Editing a nanobody against a Winogradskyella STAS/SEC14 domain-containing protein

The target, a STAS/SEC14 domain-containing protein from an unclassified Winogradskyella: MTDSLHLYFCDITIFKNYFIVVMKEGTDITVGHSDVLFDISKTYFGGKQFVYISNRINSYSVNPNVYKKINEIENLAGFAVVSYGFKTSGNVKIEQLYFDKPIEVFDNINDAKEWAKSVVKNLT

The starting nanobody, numbered sequentially along its chain: QVQLVESGGGLVRTGGSLRLSCAASGSINRYSAFKWYRQAPGLQREWIATIISKDVISYASSVEGRFTGSRENEETVYLYLNNLEPEDTAVYYCEVRLYRDGERYWGQGTQVTVSS

Computed backbone of the complex, before any changes:
């Protein structure tokens, strides 16, 4: 773990090649929030390839345009979703419409972390 | 290549307030991250806050609600210390992490002393 950030809408844990985002319960995520995530990605990764891990512990809503904005991050190598139990898989199908980068769904954080490392390794 | 100067420390009574400043020079841009740390006598250095931008600031739980960070511009950050307690007595350090290579630079620190 390189760093952690506690923001009003999410908690972020930053690693060498990925960050893990936990959105706070009941939050409505808009493009303004994605601008914050962009700034964080630039600060910690610069131009180096990284993976975004969405750890969906809480219930929240996301404006679909957020996924379009996140996809515009040039050095984003992949997007991982960690989903627990009956949490919606429909969000993943919506995300797939906006991403031209690898996207995968996992039921635990450790598999997502291993996938993230593999994705970045294969690109460098 | 980067030099940091902290200022604004001093002696203050319990319940008092101070504003610390950190001014950086050299290869600094808007993506360079600033951090505040403190080190009390005989203790390990403690992370206090991370300042990414005007709107992206993270705090340690020990100071959340009492301390407020801000970023004036690319080269200058502040830390507002409110409702100070004797346990806040420490040398406060600023660190900057450069965007391009992730290299870290530290200032020499500024002393904050809180009397009871």
């Amino acid at each position: 773990m390189t760093d952690s950030l506690h923001l009003y809408f999410c908690d972020i844990t930053i690693f060498k090649n990925y960050f893990i985002v936990v959105m706070k319960e009941g939050t409505d995520i808009t493009v303004g929030h994605s601008d914050v995530l962009f700034d964080i990605s630039k600060t910690y990764f610069g131009g180096k390839q990284f993976v975004y891990i969405s750890n969906r512990i809480n219930s929240y809503s996301v404006n679909p345009n957020v996924y379009k904005k996140i996809n515009e991050i040039e050095n984003l190598a992949g997007f991982a979703v960690v989903s627990y139990g009956f949490k919606t898989s429909g969000n993943v199908k919506i995300e797939q419409l906006y991403f031209d980068k690898p996207i995968e769904v996992f039921d635990n954080i450790n598999d997502a972390k291993e996938w993230a490392k593999s994705v970045v390794k294969n690109l460098t | 290549q980067v030099q940091l100067v902290e200022s604004g420390g001093g002696l203050v009574r319990t319940g008092g307030s101070l504003r610390l400043s950190c001014a950086a020079s050299g290869s600094i841009n808007r993506y360079s991250a600033f951090k505040w740390y403190r080190q009390a006598p005989g203790l390990q250095r403690e992370w206090i806050a991370t300042i990414i931008s005007k709107d992206v600031i993270s705090y340690a739980s020990s100071v959340e609600g009492r301390f407020t960070g801000s970023r004036e511009n690319e080269e200058t950050v502040y830390l507002y210390l409110n409702n100070l307690e004797p346990e806040d007595t420490a040398v406060y350090y600023c660190e900057v992490r450069l965007y391009r290579d992730g290299e870290r630079y530290w200032g020499q620190g500024t002393q904050v002393t809180v009397s009871s």

All structures and binding changes here were predicted by computer, not observed in experiments.

1. The first mutant carried p.Ala33Val in the binder's CDR1, where alanine only grazed the target's Thr43. The predicted verdict on binding: much worse than the starting design, which remained the reference. No reliable pose emerged, perhaps because a branched side chain crowded the target's helix.

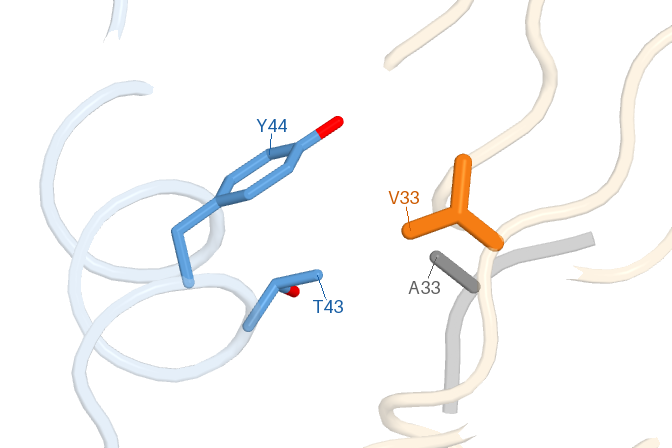
The p.Ala33Val edit near Thr43 and Tyr44, with the old side chain gray, the new one orange and target residues blue. Only one of the repeated predictions is pictured each time, with dashes for its possible hydrogen bonds; a bond that most other predictions lack is treated as absent in the text.

2. This mutant combined p.Thr50Ser, p.Tyr59Ile and p.Tyr99Glu. In CDR2, Thr50 rested on the target's Leu5 and Tyr59 brushed His6; in CDR3, Tyr99 lay against the target's Lys42 and Gly46 and hydrogen-bonded to Lys42. With these edits in place, the binder was predicted to bind worse than the reference. Its pose was uncertain, and no single edit could be blamed.

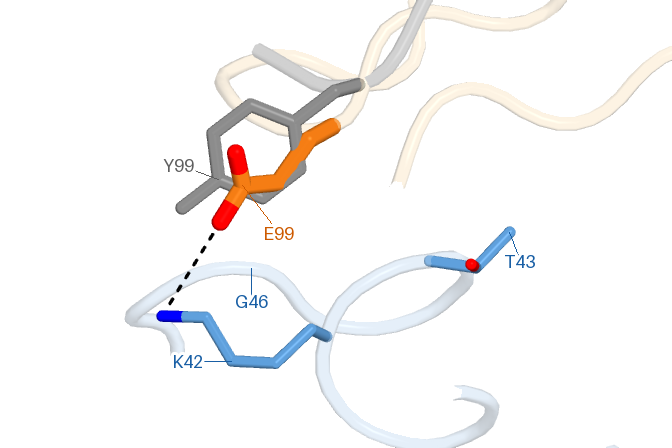
The p.Tyr99Glu edit with target Lys42, Thr43 and Gly46.

3. Next came p.Ser58Asp in CDR2. Serine sat against Leu5 and His6 on a target strand and hydrogen-bonded to the His6 backbone. Were this edit adopted, the model suggested, the target would be held more weakly. There was no dependable pose, but a negative charge may have been costly beside the greasy leucine.

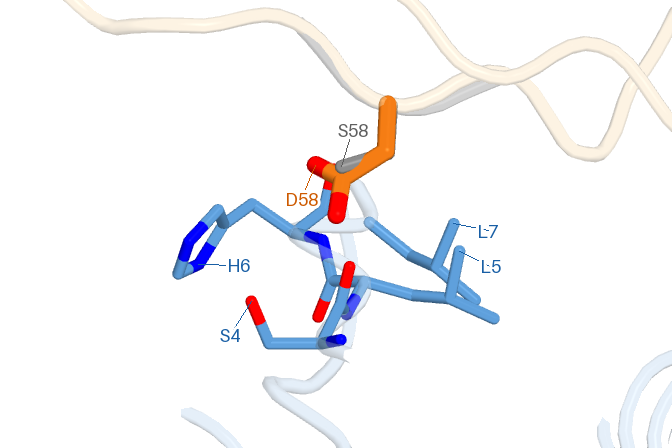
The p.Ser58Asp edit, overlaid on the reference pose, with target Ser4 to Leu7.

4. The edit p.Ser58Thr replaced the same strand-contacting serine, keeping a hydroxyl and adding a methyl group. Against the target, this form was predicted to perform far worse than the reference. It could not be placed with confidence. Branching so close to the backbone possibly disturbed the fit against the strand.

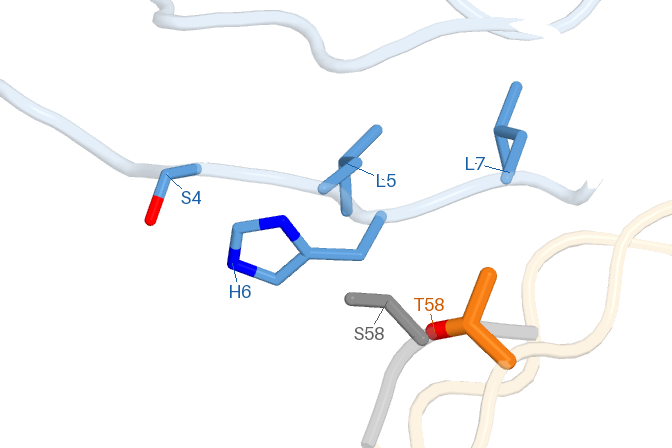
The p.Ser58Thr edit with target Ser4 to Leu7.

5. In CDR1, p.Tyr31Met replaced a tyrosine that leaned on the target's Lys42 and made a backbone hydrogen bond to Thr43. The short version: likely much worse binding. No convincing pose was found. Methionine may have offered neither the ring's flat surface nor useful polar contacts in exchange.

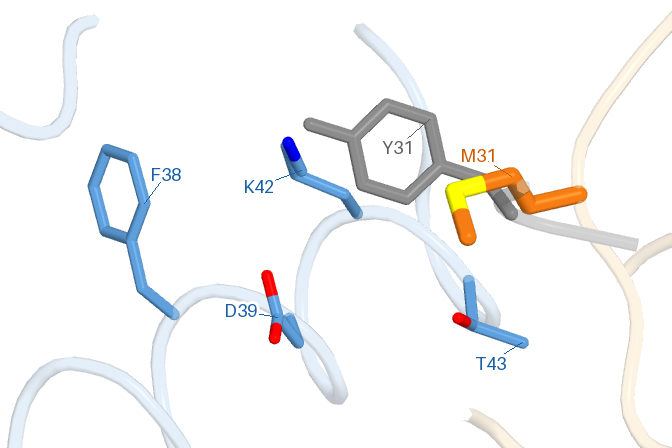
The p.Tyr31Met edit with target Phe38, Asp39, Lys42 and Thr43.

6. This mutant joined p.Ile57Glu, p.Tyr59Trp and p.Tyr99Glu. In CDR2, Ile57 skimmed the target's His6 and Leu7, and Tyr59 skimmed His6, while Tyr99 met the target's Lys42 and Gly46. The computed verdict on binding: sharply worsened. The pose was unresolved. Glu99 had now appeared in two losing mutants, though never alone.

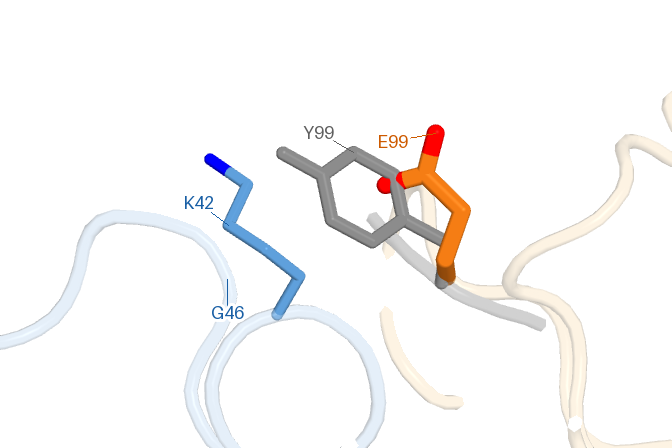
The p.Tyr99Glu edit, overlaid on the reference pose, with target Lys42 and Gly46.

7. On its own, p.Tyr99Leu replaced the CDR3 ring that touched the target's Gly46 and hydrogen-bonded to Lys42. With leucine in place, predicted binding fell below the reference. No trustworthy pose resulted, but hydrophobic bulk alone apparently could not replace tyrosine's ring and hydroxyl.

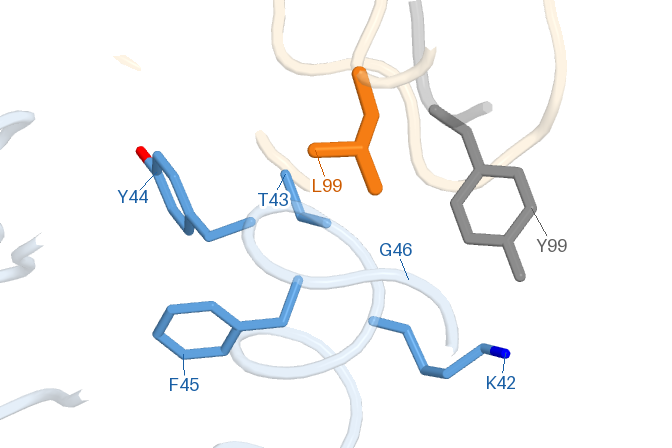
The p.Tyr99Leu edit with target Lys42 to Gly46.

8. Here p.Tyr31Arg, p.Ala33Ser and p.Tyr99Ser came together, replacing both tyrosines that lay on the target's Lys42 and the alanine near Thr43. Were all three adopted, the expected hold on the target would be far weaker. With no settled pose, the contacts could not show which edit was responsible.

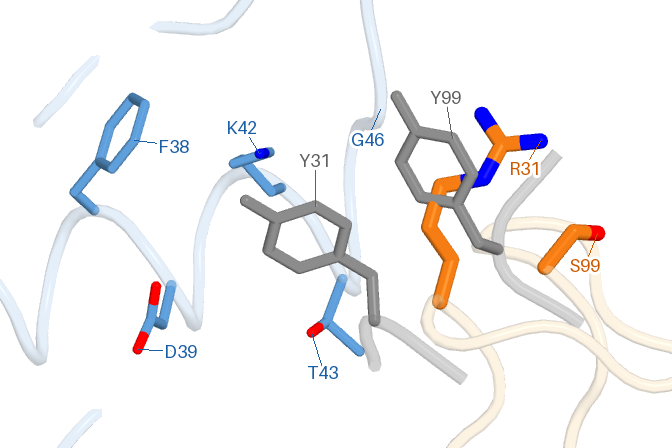
The p.Tyr31Arg and p.Tyr99Ser edits with target Phe38, Asp39, Lys42, Thr43 and Gly46.

9. The edit p.Arg97Glu reversed a CDR3 charge where arginine hydrogen-bonded to the backbone of the target's Thr43. This form performed worse than the reference in the prediction. Its placement was uncertain, though glutamate presumably could not take over as a hydrogen-bond donor to a backbone carbonyl.

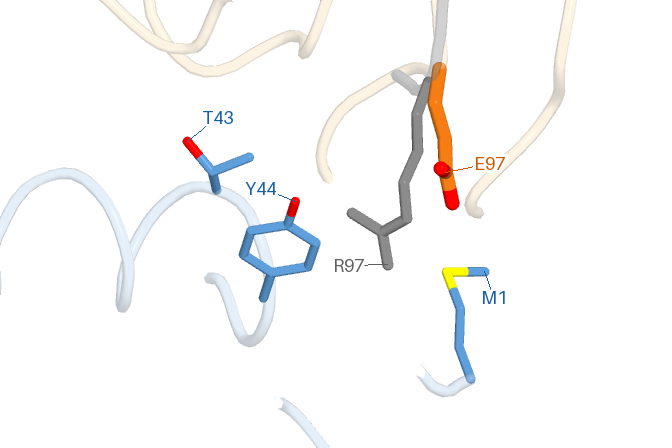
The p.Arg97Glu edit with target Met1, Thr43 and Tyr44.

10. The same reversal was made further along CDR3 with p.Arg100Glu, where arginine had no lasting contact with the target. In short: likely better binding, and this mutant became the reference. Glutamate made no stable contact either, and the binder's Tyr31 lost its backbone hydrogen bond to the target's Thr43. The contacts did not explain the gain.

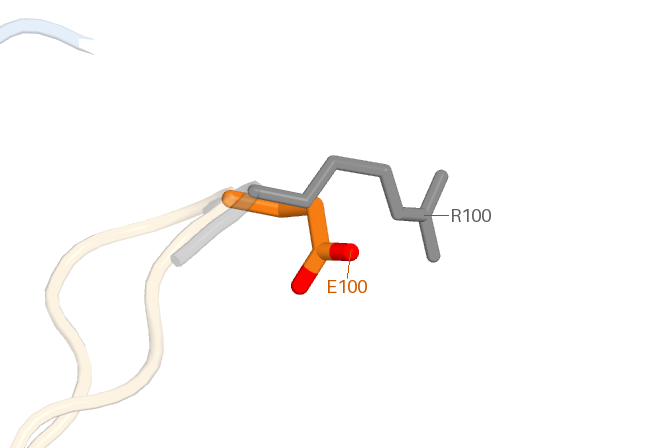
The p.Arg100Glu edit, with no target residue close enough to be drawn.

11. With Glu100 carried forward, p.Ser58Gln lengthened the residue lying on the target's Leu5 and His6. The modelled verdict on binding: worsened. Glutamine kept serine's contacts, including the hydrogen bond, and Tyr31 regained its bond to the target's Thr43. However, the binder's Thr50 and Val56 came away from the target's Leu5 and Val36, respectively. Like aspartate and threonine, glutamine may have been too large for a snug fit.

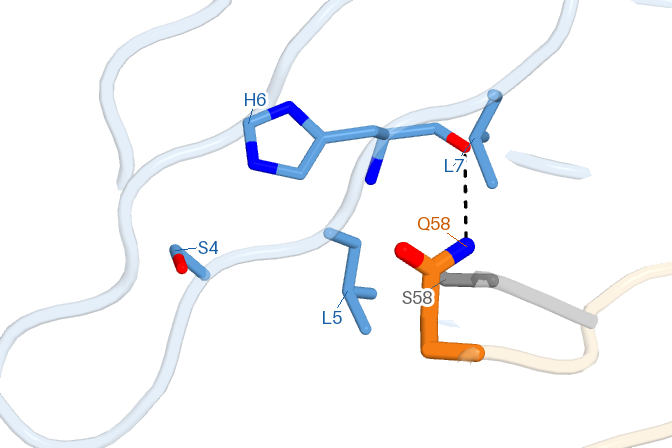
The p.Ser58Gln edit with target Ser4 to Leu7.

12. The edit p.Tyr31Asp put a short acid in place of the ring resting on the target's Lys42. With it in place, the binder was expected to bind far worse than the reference. No firm pose emerged. Any attraction to the lysine may have been outweighed by lost packing and repulsion from the target's Asp39.

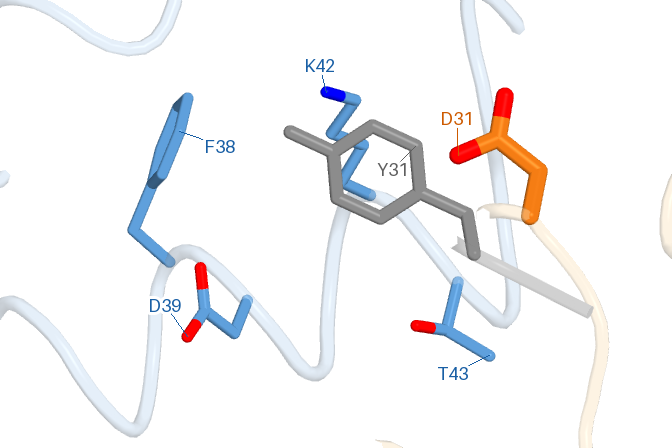
The p.Tyr31Asp edit with target Phe38, Asp39, Lys42 and Thr43.

13. This mutant combined p.Tyr31Thr, p.Lys35His and p.Arg104Val. Tyr31 lay on the target's Lys42, Lys35 in CDR1 formed a salt bridge with the target's Asp3, and Arg104 in CDR3 grazed the target's Met1. Were these adopted, the target would be held much more weakly, by prediction. The pose was unreliable. Histidine, being mostly neutral, probably gave up the salt bridge, but no edit's share was isolated.

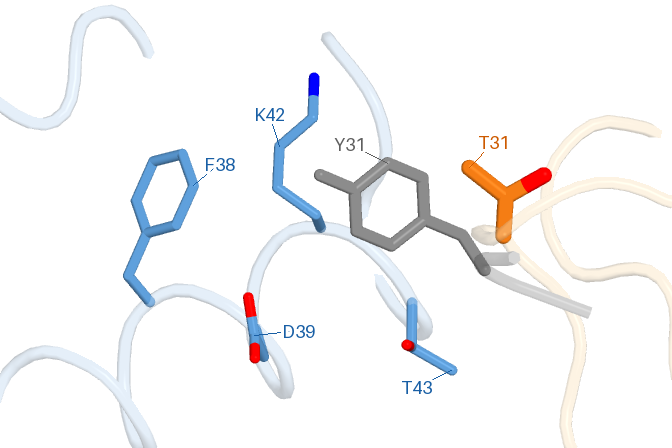
The p.Tyr31Thr edit, overlaid on the reference pose, with target Phe38, Asp39, Lys42 and Thr43.

14. Now p.Tyr31Arg was tried singly, again replacing the ring on the target's Lys42. Against the target, this form was predicted to perform far better than the reference, and took its place. Arginine hydrogen-bonded to the backbone of the target's Lys42, Thr43 and Tyr44 and nestled against Thr43 and Gly46. The binder's Tyr99 gained contact with the target's Thr43, while Val56 lost Val36. Arginine probably capped the end of the helix, where exposed carbonyls welcome a long, positive hydrogen-bond donor. Methionine, aspartate and threonine could not offer that. In mutant 8, the accompanying edits or the absence of Glu100 may have masked the benefit.

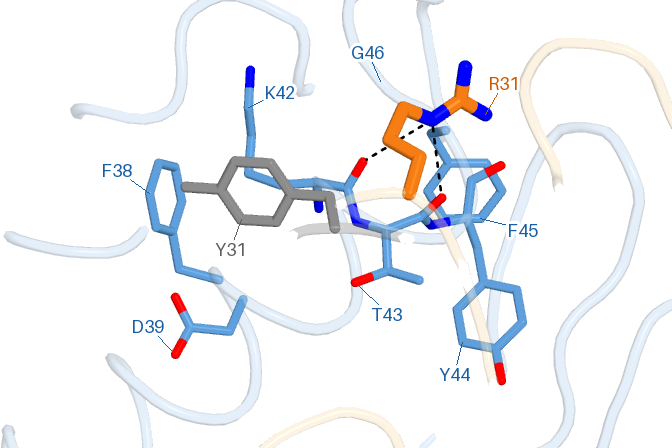
The p.Tyr31Arg edit with target Phe38, Asp39 and Lys42 to Gly46.

15. Building on Arg31 and Glu100, this mutant added p.Ser32Thr in CDR1 and p.Ile52Val and p.Asp55Arg in CDR2. Ser32 brushed the target's Thr43, Ile52 sat against Leu5, Thr43 and Tyr44, and Asp55 grazed Val36. The short version: likely better binding, so all three edits entered the reference. Thr32 and Val52 kept their predecessors' contacts, while Arg55 lay along the target's Asp35 and Asp39 and formed salt bridges with both. The binder's Ser53 gained packing and a hydrogen bond with the target's Asp39, and Val56 traded the target's Ile40 for Val36. Swapping an acid for a base beside two aspartates seemed the likeliest explanation, although it was never tested alone.

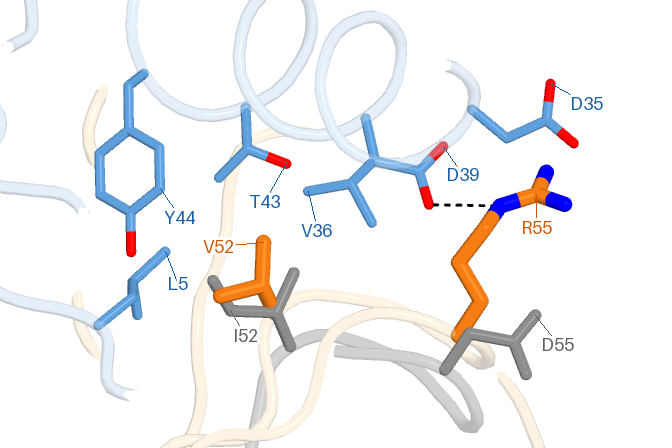
The p.Ile52Val and p.Asp55Arg edits with target Leu5, Asp35, Val36, Asp39, Thr43 and Tyr44.

16. Next came p.Arg31Lys, p.Thr32Arg and p.Ser53Ala. In the reference, Arg31 bonded to the backbone of the target's Thr43 and Tyr44 and touched Gly46, Thr32 skimmed Thr43, and Ser53 hydrogen-bonded to Asp39. The predicted verdict on binding: greatly worsened. The binder shifted, leaving Lys31 merely resting on the target's Thr43, and Arg32 and Ala53 without lasting contacts. New contacts appeared elsewhere, but CDR2 lost packing against the target's Leu5, Asp35 and Tyr44. Losing the hydrogen bonds at positions 31 and 53 plausibly contributed, though the edits could not be separated.

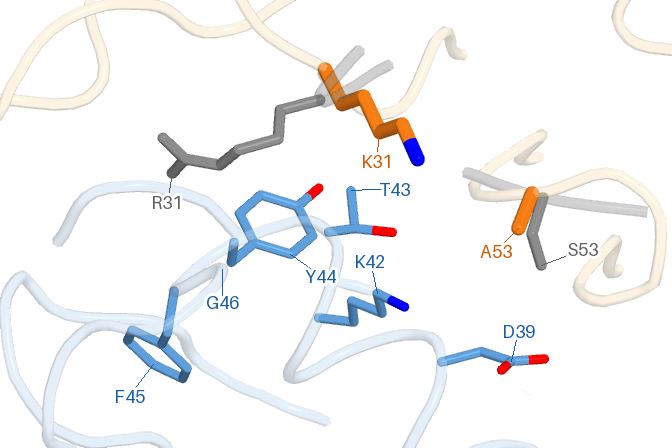
The p.Arg31Lys and p.Ser53Ala edits with target Asp39 and Lys42 to Gly46.

17. The edit p.Tyr99Asn shortened a residue that by now lay against the target's Thr2, Thr43 and Tyr44 and hydrogen-bonded to Asp3. With asparagine in place, computed binding was far worse than the reference. Asn99 had no persistent contact, and the binder's Arg31 lost its backbone hydrogen bonds and its contact with the target's Gly46. New packing by Arg31 and Val56, on the target's Lys42 and Leu7, evidently did not compensate. The tyrosine may have both filled its own site and helped position Arg31.

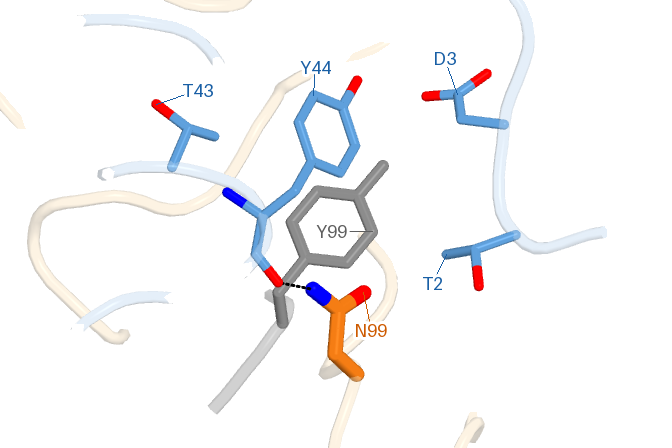
The p.Tyr99Asn edit with target Thr2, Asp3, Thr43 and Tyr44.

The best design was mutant 15, carrying p.Tyr31Arg, p.Ser32Thr, p.Ile52Val, p.Asp55Arg and p.Arg100Glu. It had a confidently modelled interface and was predicted to bind far better than the start.

Its sequence: QVQLVESGGGLVRTGGSLRLSCAASGSINRRTAFKWYRQAPGLQREWIATIVSKRVISYASSVEGRFTGSRENEETVYLYLNNLEPEDTAVYYCEVRLYEDGERYWGQGTQVTVSS

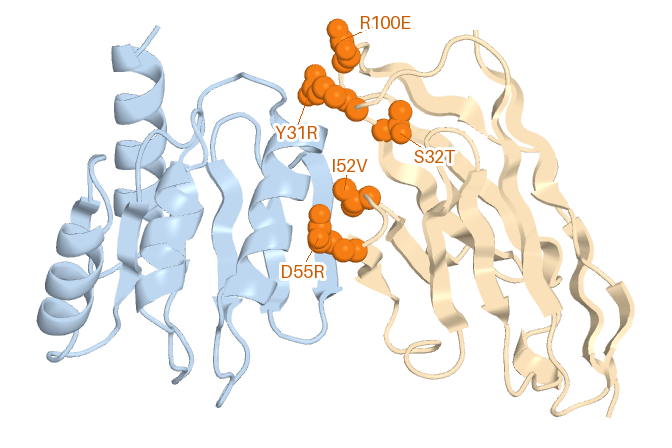
The final complex, with the target pale blue, the binder pale orange and side chains that differ from the start as orange spheres.

The predictions favored a binder that gripped both the target's N-terminal strand and the helix running through Asp35 to Phe45. On the helix, they favored Arg31 donating hydrogen bonds to the Thr43 and Tyr44 backbone, supported by a large, hydroxyl-bearing Tyr99. The best design also met the target's Asp35 and Asp39 with a positive Arg55 and a small polar Ser53, while compact Val52 and Val56 covered Leu5, Tyr44 and Val36. Along the strand, it used a small Ser58 against the target's His6, Thr50 against Leu5, framework Trp47 against His6, and a positive Lys35 opposite Asp3. Glu100 was favored without a clear structural reason, and the binder's Arg30 ended up near the like-charged target Lys42, a possible liability left untested.

The predictions argued against larger residues at binder position 58, valine at 33, acids at 31 or 97, methionine at 31, and giving up the tyrosine at 99.